# Nanobody variants against a Massilia DUF3617 domain-containing protein

Target, the DUF3617 domain-containing protein from Massilia: MLAGACGMAAASPDDDKLRLLSCDMPSAAGRKEAVDWFNATAQILERDAGHRIAGPIRLGKACLQDVTVAGGFGLVMVQGDICNTRLEDFTDALAAAGTPLGTEAEASRPEVVLGMQGANRGYQVTRGRMDPRTGKFQPGATPYAFTCMAAEGGPQ

Starting nanobody, numbered sequentially along its chain: QVQLQESGGGLVQPGGSLRLSCAASGFTVSNAVMSWVRQAPGEGREWVSTISGRFNVKYYADSVKGRFTIARDNVKNTLYLLMDSLKSDDTAVYYCARPIFVLRSKVYWGQGTQVTVSS

This is the structural model for those sequences.
């Protein structure tokens, strides 16, 4: 019977996958499954630049497409186009997965809609997608993009 | 064009401190991922520390955690590495780097600055 645990939701498999793709740590119980899912789903980018999930994926209410994952120099970075019709559906999915909603970024950066910075990871939602070669934002296939970074191997 | 110039290396006794600088031009440090990488004689390059410009997150290799601090000055467009409690194992040429994560083969490097820790 669940009387002692009433009111606590277990992490869902989709929440663990979304945490992985938002540069967060999946639950200990779900980590292996989330990593196995990523390895089965992603393709290696040309020139060994990392991994890509080309098609749309839905993780809870979140929709992401053209997700790229790259690592090196102690960091992992994830980018994806947000394919939700309403941005609020994406941010609600982050919150449901346990990812804090960030504060709005400084008004002087008009491409940034939301940002969250923690001790060992952060994310931004932007208008357009950042080209990591130049640091410039380009129109993407969807109005908003998601980018996060974290330490490889977890918190420092 | 991207240019990186390190300075601040030198000879120091064990337990001593040094502050390395990396002056950057051709891009804005506050928007970039920047790293310190070192190379000891006869060894491969070893990653030391990284700062994420847009996310302001700092990362350290286990071998330097607690002793080294990465920082930047956005007004001077300069990256720093503050090294404390130096050991002989820290002897190396230290390079400032601007990696491009999408293309791992594209990394902008400085010319390096020598740090020597000897008694």
């Amino acid at each position: 019977m669940l009387a002692g645990a009433c009111g606590m939701a277990a992490a869902s498999p989709d929440d663990d996958k979304l945490r992985l793709l938002s540069c967060d740590m999946p639950s200990a119980a779900g980590r292996k499954e989330a990593v196995d899912w990523f390895n089965a789903t992603a393709q290696i980018l040309e020139r060994d630049a990392g991994h890509r999930i080309a098609g749309p994926i839905r993780l809870g209410k979140a929709c992401l497409q053209d997700v790229t994952v790259a690592g090196g120099f102690g960091l992992v970075m994830v980018q994806g186009d947000i394919c939700n019709t309403r941005l609020e559906d994406f941010t609600d999915a982050l919150a449901a997965a346990g990812t804090p909603l960030g504060t709005e970024a400084e008004a002087s950066r008009p491409e940034v809609v939301l940002g969250m910075q923690g001790a060992n990871r952060g994310y931004q939602v932007t208008r357009g997608r950042m080209d990591p070669r130049t640091g410039k934002f380009q129109p993407g296939a969807t109005p908003y993009a998601f980018t996060c970074m974290a330490a490889e191997g977890g918190p420092q | 064009q991207v240019q990186l110039q390190e300075s601040g290396g030198g000879l120091v006794q064990p337990g001593g401190s040094l502050r390395l600088s990396c002056a950057a031009s051709g891009f804005t440090v506050s928007n970039a991922v920047m790293s310190w990488v070192r190379q000891a004689p006869g060894e491969g390059r070893e990653w030391v520390s990284t700062i994420s410009g847009r996310f302001n997150v700092k990362y350290y290799a286990d071998s330097v955690k607690g002793r080294f601090t990465i920082a930047r000055d956005n007004v001077k467009n300069t990256l720093y590495l503050l090294m404390d409690s130096l050991k002989s194992d820290d002897t190396a040429v230290y390079y400032c780097a601007r990696p491009i994560f999408v293309l791992r083969s594209k990394v902008y490097w400085g010319q390096g600055t020598q740090v020597t820790v000897s008694s």

All structures and effects on binding described here were computed, and none was measured.

## Round 1: p.Phe55Met

The CDR2 replacement p.Phe55Met was predicted to diminish binding relative to the starting design. The binder's Phe55 had rested on target Gly122 to Gln124 and Thr147 to Met149, with a backbone hydrogen bond to target Gln117. The variant could not be placed reliably, so a flexible methionine may have anchored this version of the loop less well than the ring.

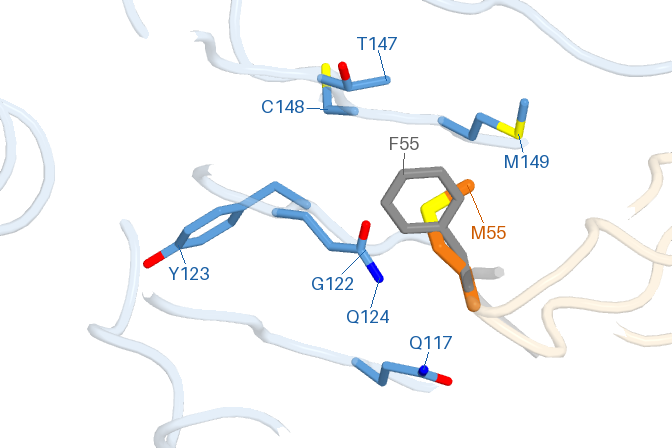
p.Phe55Met overlaid on the earlier pose, with the old side chain gray, the new one orange, and target residues including Gln117, Tyr123 and Met149 blue. These views use one predicted model apiece and draw its polar contacts as dashes; the description keeps to bonds found in a majority of the models.

## Round 2: p.Val33Trp, p.Arg54Leu, p.Phe55Gln, p.Leu103Tyr

With p.Val33Trp, p.Arg54Leu, p.Phe55Gln and p.Leu103Tyr, predicted affinity was far lower than at the start. The original residues, spread over all three CDRs, had touched target Leu75, Gln124, Arg133 and Met149, among others. No dependable binding mode emerged. Crowding at binder position 33 or loss of the ring at 55 could have contributed, but neither was isolated.

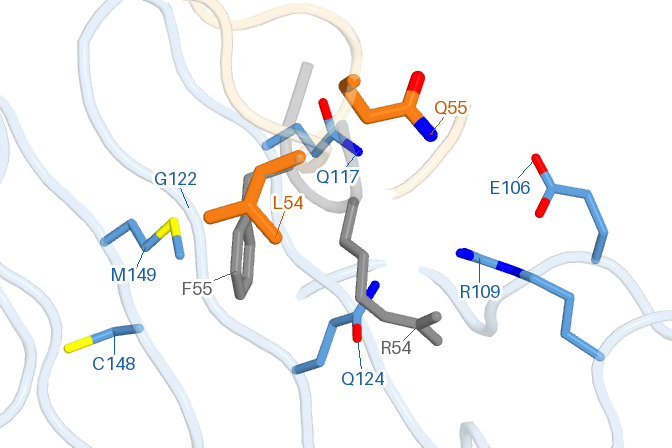
p.Phe55Gln and p.Arg54Leu overlaid on the earlier pose, beside target Arg109, Gln124 and Met149.

## Round 3: p.Val33Ile, p.Ser52Tyr, p.Tyr59Phe, p.Phe101His

The modelled interface deteriorated sharply when the starting design received p.Val33Ile, p.Ser52Tyr, p.Tyr59Phe and p.Phe101His. Binder Val33, Tyr59 and Phe101 had all met target Leu75, while binder Ser52 grazed target Met149. Added bulk or polarity may have disturbed this hydrophobic patch, although the complex was too uncertain to show how.

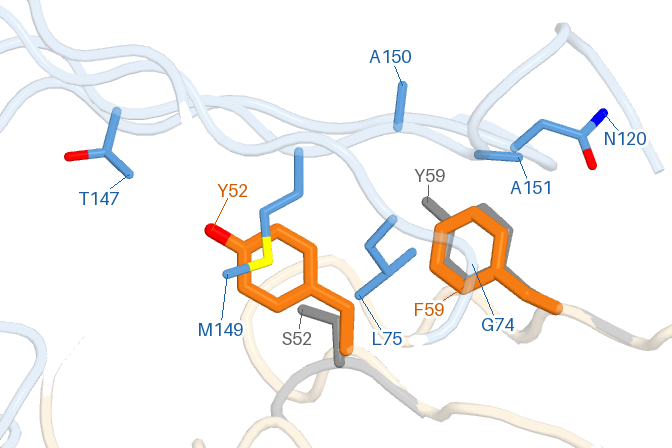
p.Tyr59Phe and p.Ser52Tyr overlaid on the earlier pose, near target Leu75, Met149 and Ala151.

## Round 4: p.Tyr59Phe

On its own, p.Tyr59Phe was predicted to boost binding, and this variant became the best design so far. The CDR2 ring stayed against target Leu75, Ala150 and Ala151, gained Met149 and left Gln156. Binder Asn56 also formed a backbone hydrogen bond to target Gln117, which binder Val57 now touched too. Removing the hydroxyl probably suited the ring's nonpolar surroundings.

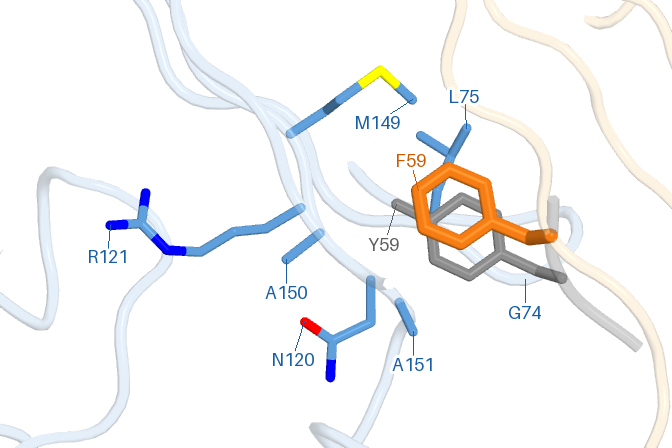
p.Tyr59Phe with target Leu75, Met149, Ala150 and Ala151.

## Round 5: p.Gly53Glu, p.Phe55Met, p.Phe101Leu, p.Val107Thr

Adding p.Gly53Glu, p.Phe55Met, p.Phe101Leu and p.Val107Thr improved the modelled interface, and all four were carried forward. In the preceding model, binder Phe101 had only brushed target Asp48, whereas leucine settled against target Gly72, Leu75 and Met77. Binder position 53 exchanged a backbone hydrogen bond to target Arg109 for contact with Met130 and Met149.

The binder's Met55 kept much of the ring's site, its Thr107 stayed on target Phe73, and its Arg104 gained a hydrogen bond to the backbone of target Gly71. Since p.Phe55Met had been unfavorable alone, its effect was either outweighed or dependent on context. No single replacement could be credited.

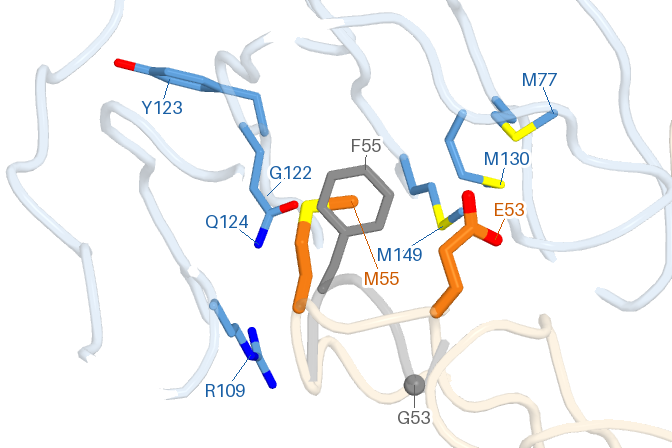
p.Phe55Met and p.Gly53Glu with target Tyr123, Gln124, Met130 and Met149.

## Round 6: p.Val102Tyr

Predicted affinity was lower with p.Val102Tyr than for the round 5 design. This CDR3 valine had touched target Pro132, and tyrosine also reached Thr68, Met77 and Gln79. However, binder Arg104 lost its hydrogen bond to target Gly71, suggesting that making room for the ring cost more than the extra contacts returned.

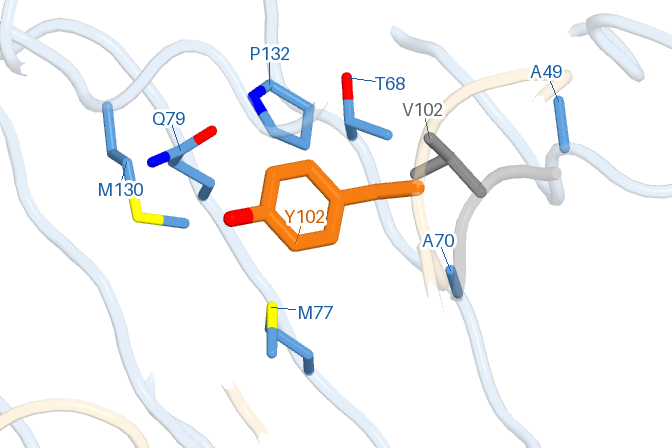
p.Val102Tyr with target Thr68, Met77, Gln79 and Pro132.

## Round 7: p.Asn31Ser, p.Val102Tyr, p.Leu103Gln, p.Thr107Met

Together, p.Asn31Ser, p.Val102Tyr, p.Leu103Gln and p.Thr107Met were predicted to diminish binding greatly. The old side chains had met target Gly135, Pro132, Arg133 and Phe73, respectively, and the new ones could not be located with confidence. The loss exceeded that from p.Val102Tyr alone, so the other changes probably added to it.

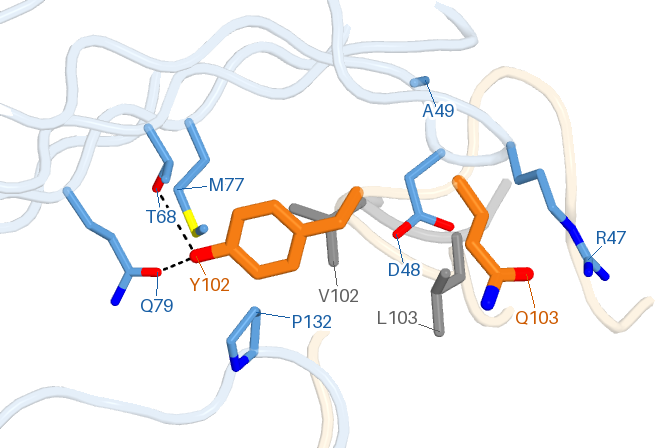
p.Val102Tyr and p.Leu103Gln with target Asp48, Met77 and Pro132.

## Round 8: p.Val57Ala, p.Ile100Val, p.Leu101Phe, p.Ser105Met

The set p.Val57Ala, p.Ile100Val, p.Leu101Phe and p.Ser105Met left predicted affinity about level and was not kept. Binder Ala57 lost most of valine's contacts, and binder Met105 traded serine's hydrogen bond to target Asp48 for contact with Gly71. The binder's Val100 still met target Arg133, and its Phe101 still covered target Leu75 and Met77. The nanobody shifted, and gains and losses apparently cancelled.

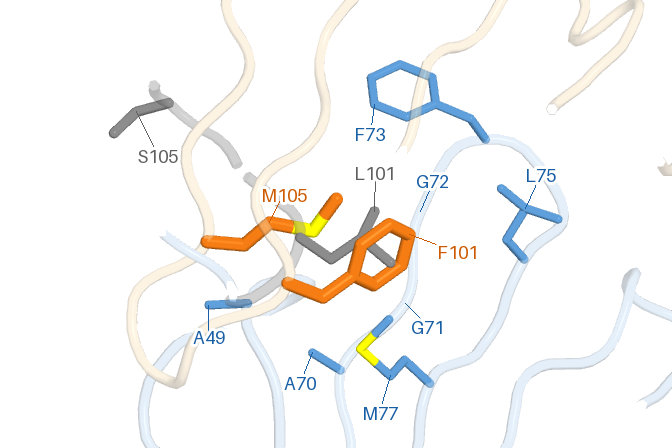
p.Leu101Phe and p.Ser105Met with target Ala70, Gly71, Leu75 and Met77.

## Round 9: p.Val102Asn

With p.Val102Asn, the modelled interface deteriorated severely. Valine had lain against target Pro132, and the variant gave no trustworthy complex. Asparagine is similar in size, but its amide needs hydrogen-bond partners that a proline ring cannot supply, which may explain the loss.

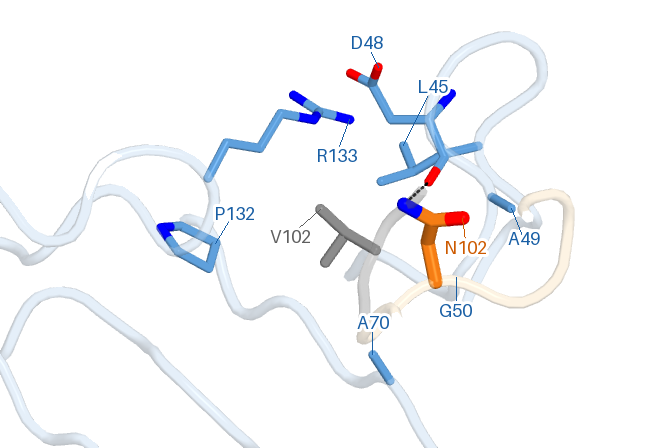
p.Val102Asn with target Ala49, Pro132 and Arg133.

## Round 10: p.Val33Tyr

In CDR1, p.Val33Tyr gave much lower predicted affinity. Valine had made only glancing contact with target Leu75 and Met149, yet the tyrosine variant found no reliable placement. Light contact need not mean spare room, and the ring was probably too large.

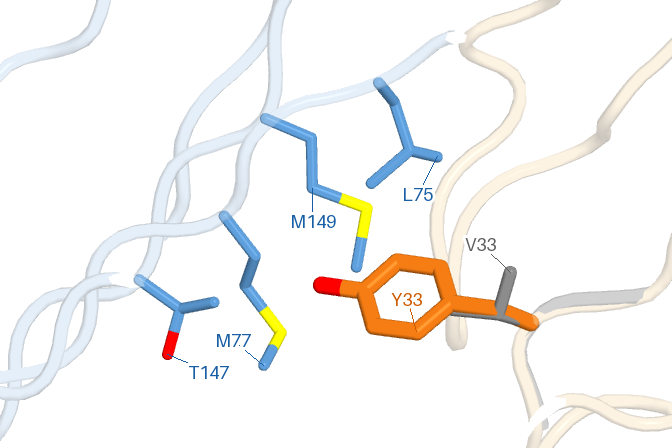
p.Val33Tyr overlaid on the earlier pose, near target Leu75, Met77 and Met149.

## Round 11: p.Ser35Lys

The replacement p.Ser35Lys was predicted to diminish binding steeply. This small CDR1 serine had sat against target Phe73. The variant's arrangement was uncertain, but a long, charged lysine would plausibly crowd that ring and be costly to bury.

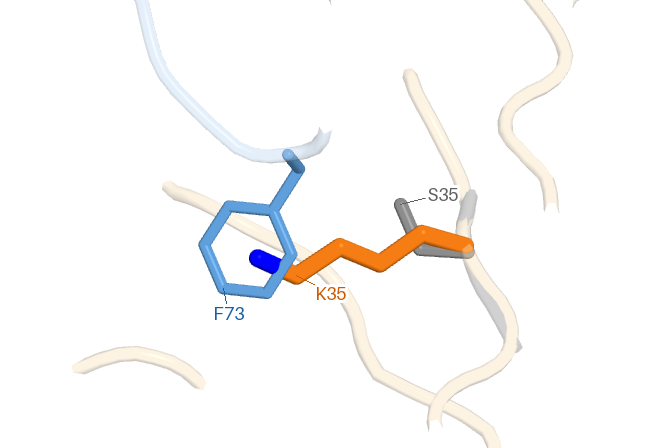
p.Ser35Lys overlaid on the earlier pose, beside target Phe73.

## Round 12: p.Leu101Trp

Predicted affinity was far lower after p.Leu101Trp. Tryptophan kept leucine's contacts with target Gly72, Leu75 and Met77 and added Ala70, Gly71 and Pro132. As in round 6, binder Arg104 lost its hydrogen bond to target Gly71. The indole may have displaced CDR3, although the contacts did not fully explain so large a drop.

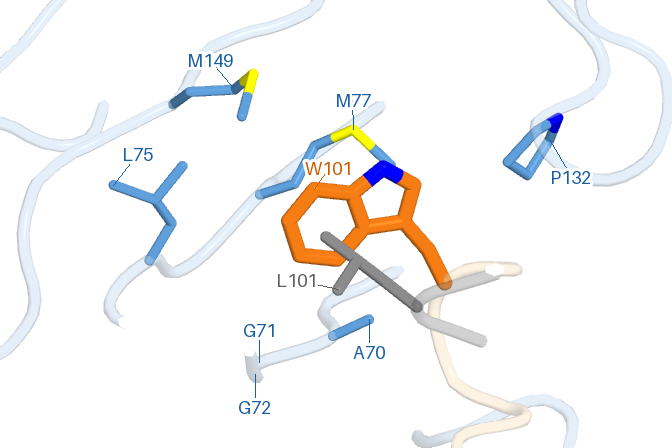
p.Leu101Trp with target Gly71, Leu75, Met77 and Pro132.

## Round 13: p.Val57His

The modelled interface deteriorated markedly with p.Val57His. This CDR2 valine had rested on target Gln117, Asn120 and Arg121. Histidine kept Gln117, reached Gly122 and hydrogen-bonded to the backbone of target Met116, but left the other two. The bond from binder Arg104 to target Gly71 also disappeared, hinting at a disturbance beyond CDR2.

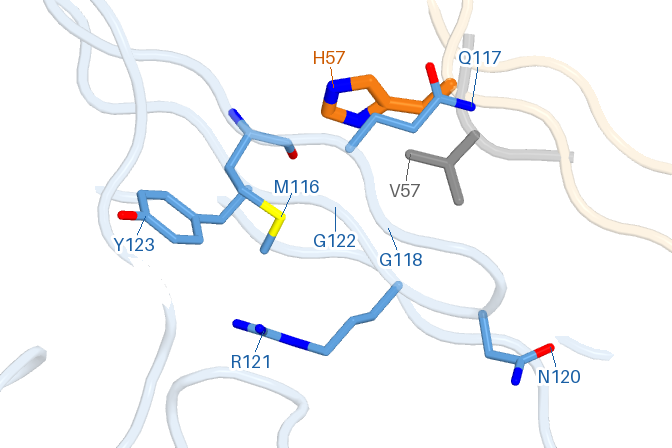
p.Val57His with target Met116, Gln117, Asn120 and Arg121.

## Round 14: p.Val33Ile, p.Met55Phe, p.Asn56Gly, p.Pro99Asn

Combining p.Val33Ile, p.Met55Phe, p.Asn56Gly and p.Pro99Asn made predicted affinity much lower. Binder Pro99 had leaned on target Phe73, and binder Met55 on target Gly122 to Gln124, while the other two made only faint contact. No convincing complex resulted. Adding glycine and removing proline might have loosened both loops, but the effects could not be separated.

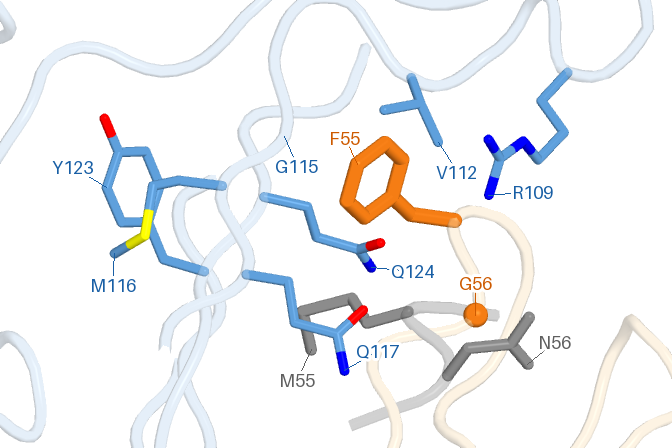
p.Met55Phe and p.Asn56Gly with target Arg109, Gln117 and Tyr123.

## Round 15: p.Leu103Asp

In CDR3, p.Leu103Asp was predicted to boost binding over the round 5 design, and the variant became the best design so far. Leucine had simply rested against target Arg133, whereas aspartate formed a salt bridge with it. This charge pairing probably drove the gain, perhaps helped by new contacts from binder Val102 to target Arg133 and from binder Arg104 to target Asp48.

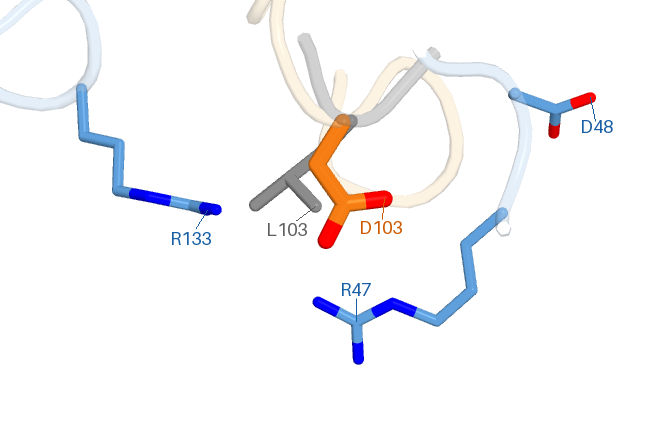
p.Leu103Asp with target Arg47, Asp48 and Arg133.

## Round 16: p.Arg54Leu

Predicted affinity was essentially unchanged by p.Arg54Leu, so arginine stayed. It had touched target Arg109 and Phe137 and hydrogen-bonded to the backbone of Gly135. Leucine turned instead to target Gln124 and Thr147 to Met149, while binder residues 53, 55 and 101 lost some packing. The exchange appeared to be even.

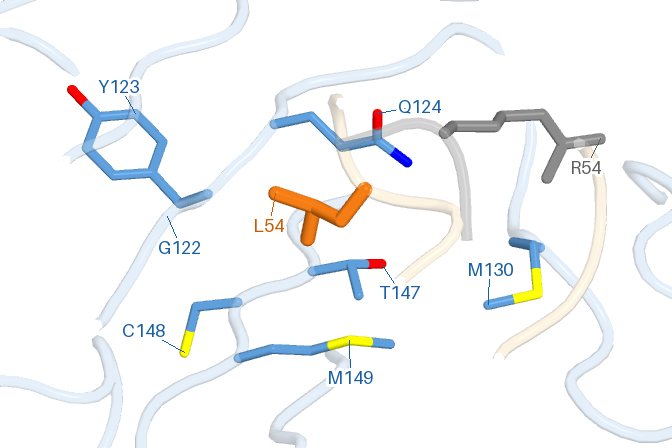
p.Arg54Leu with target Gln124, Thr147, Cys148 and Met149.

## Round 17: p.Glu53Phe

The modelled interface held steady with p.Glu53Phe, which was not adopted. Both side chains lay against target Met130 and Met149, although binder Arg54 lost its bond to target Gly135 and binder Leu101 left target Met77. Similar results from such different residues suggested that glutamate supplied packing more than charge.

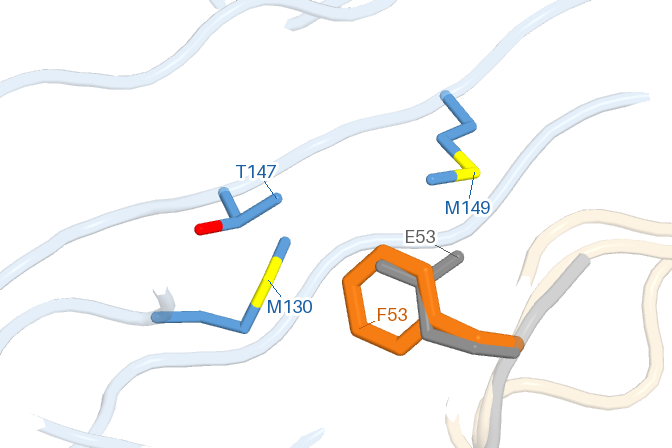
p.Glu53Phe with target Met130, Thr147 and Met149.

## The final design and what the predictions favored

The round 15 design was the best overall, with a confidently modelled interface and far higher predicted affinity than the start. It carried p.Gly53Glu, p.Phe55Met, p.Tyr59Phe, p.Phe101Leu, p.Leu103Asp and p.Val107Thr.

Final sequence: QVQLQESGGGLVQPGGSLRLSCAASGFTVSNAVMSWVRQAPGEGREWVSTISERMNVKFYADSVKGRFTIARDNVKNTLYLLMDSLKSDDTAVYYCARPILVDRSKTYWGQGTQVTVSS

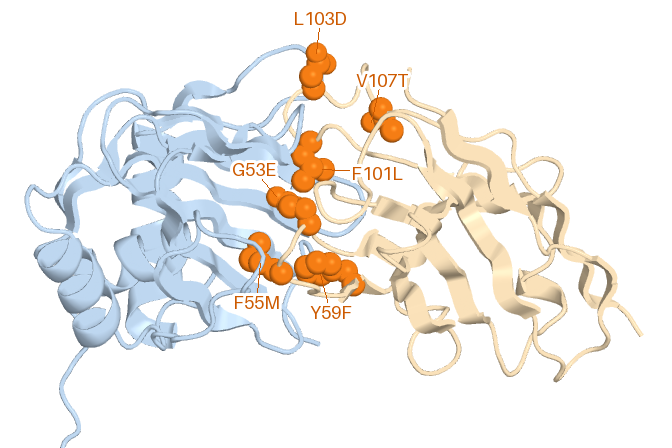
The whole final complex, with the target pale blue, the binder pale orange and side chains that differ from the start as orange spheres.

The predictions favored a largely nonpolar interface with one well-placed salt bridge. Binder Val37, Trp47, Pro99, Thr107 and Trp109 surrounded target Phe73, whose backbone was hydrogen-bonded by binder Trp47 and Thr50. Binder Phe59 and Leu101 covered the patch formed by target Leu75, Met77 and Met149. The clearest preferences, each tested alone, were a ring without a hydroxyl at binder position 59 and an acidic side chain at 103, facing target Arg133.

Elsewhere on the binder, the models favored compact valines at 33, 57 and 102 and a small residue at 35. Positions 53 and 54 tolerated hydrophobic alternatives, while the choice between phenylalanine and an aliphatic side chain at 55 and 101 remained unsettled. The changes to avoid were lysine at 35, histidine at 57, asparagine at 102, tyrosine at 33 or 102, and tryptophan at 101. Larger rings sometimes touched more of the target, but predicted binding fell when they cost binder Arg104 its hydrogen bond to target Gly71.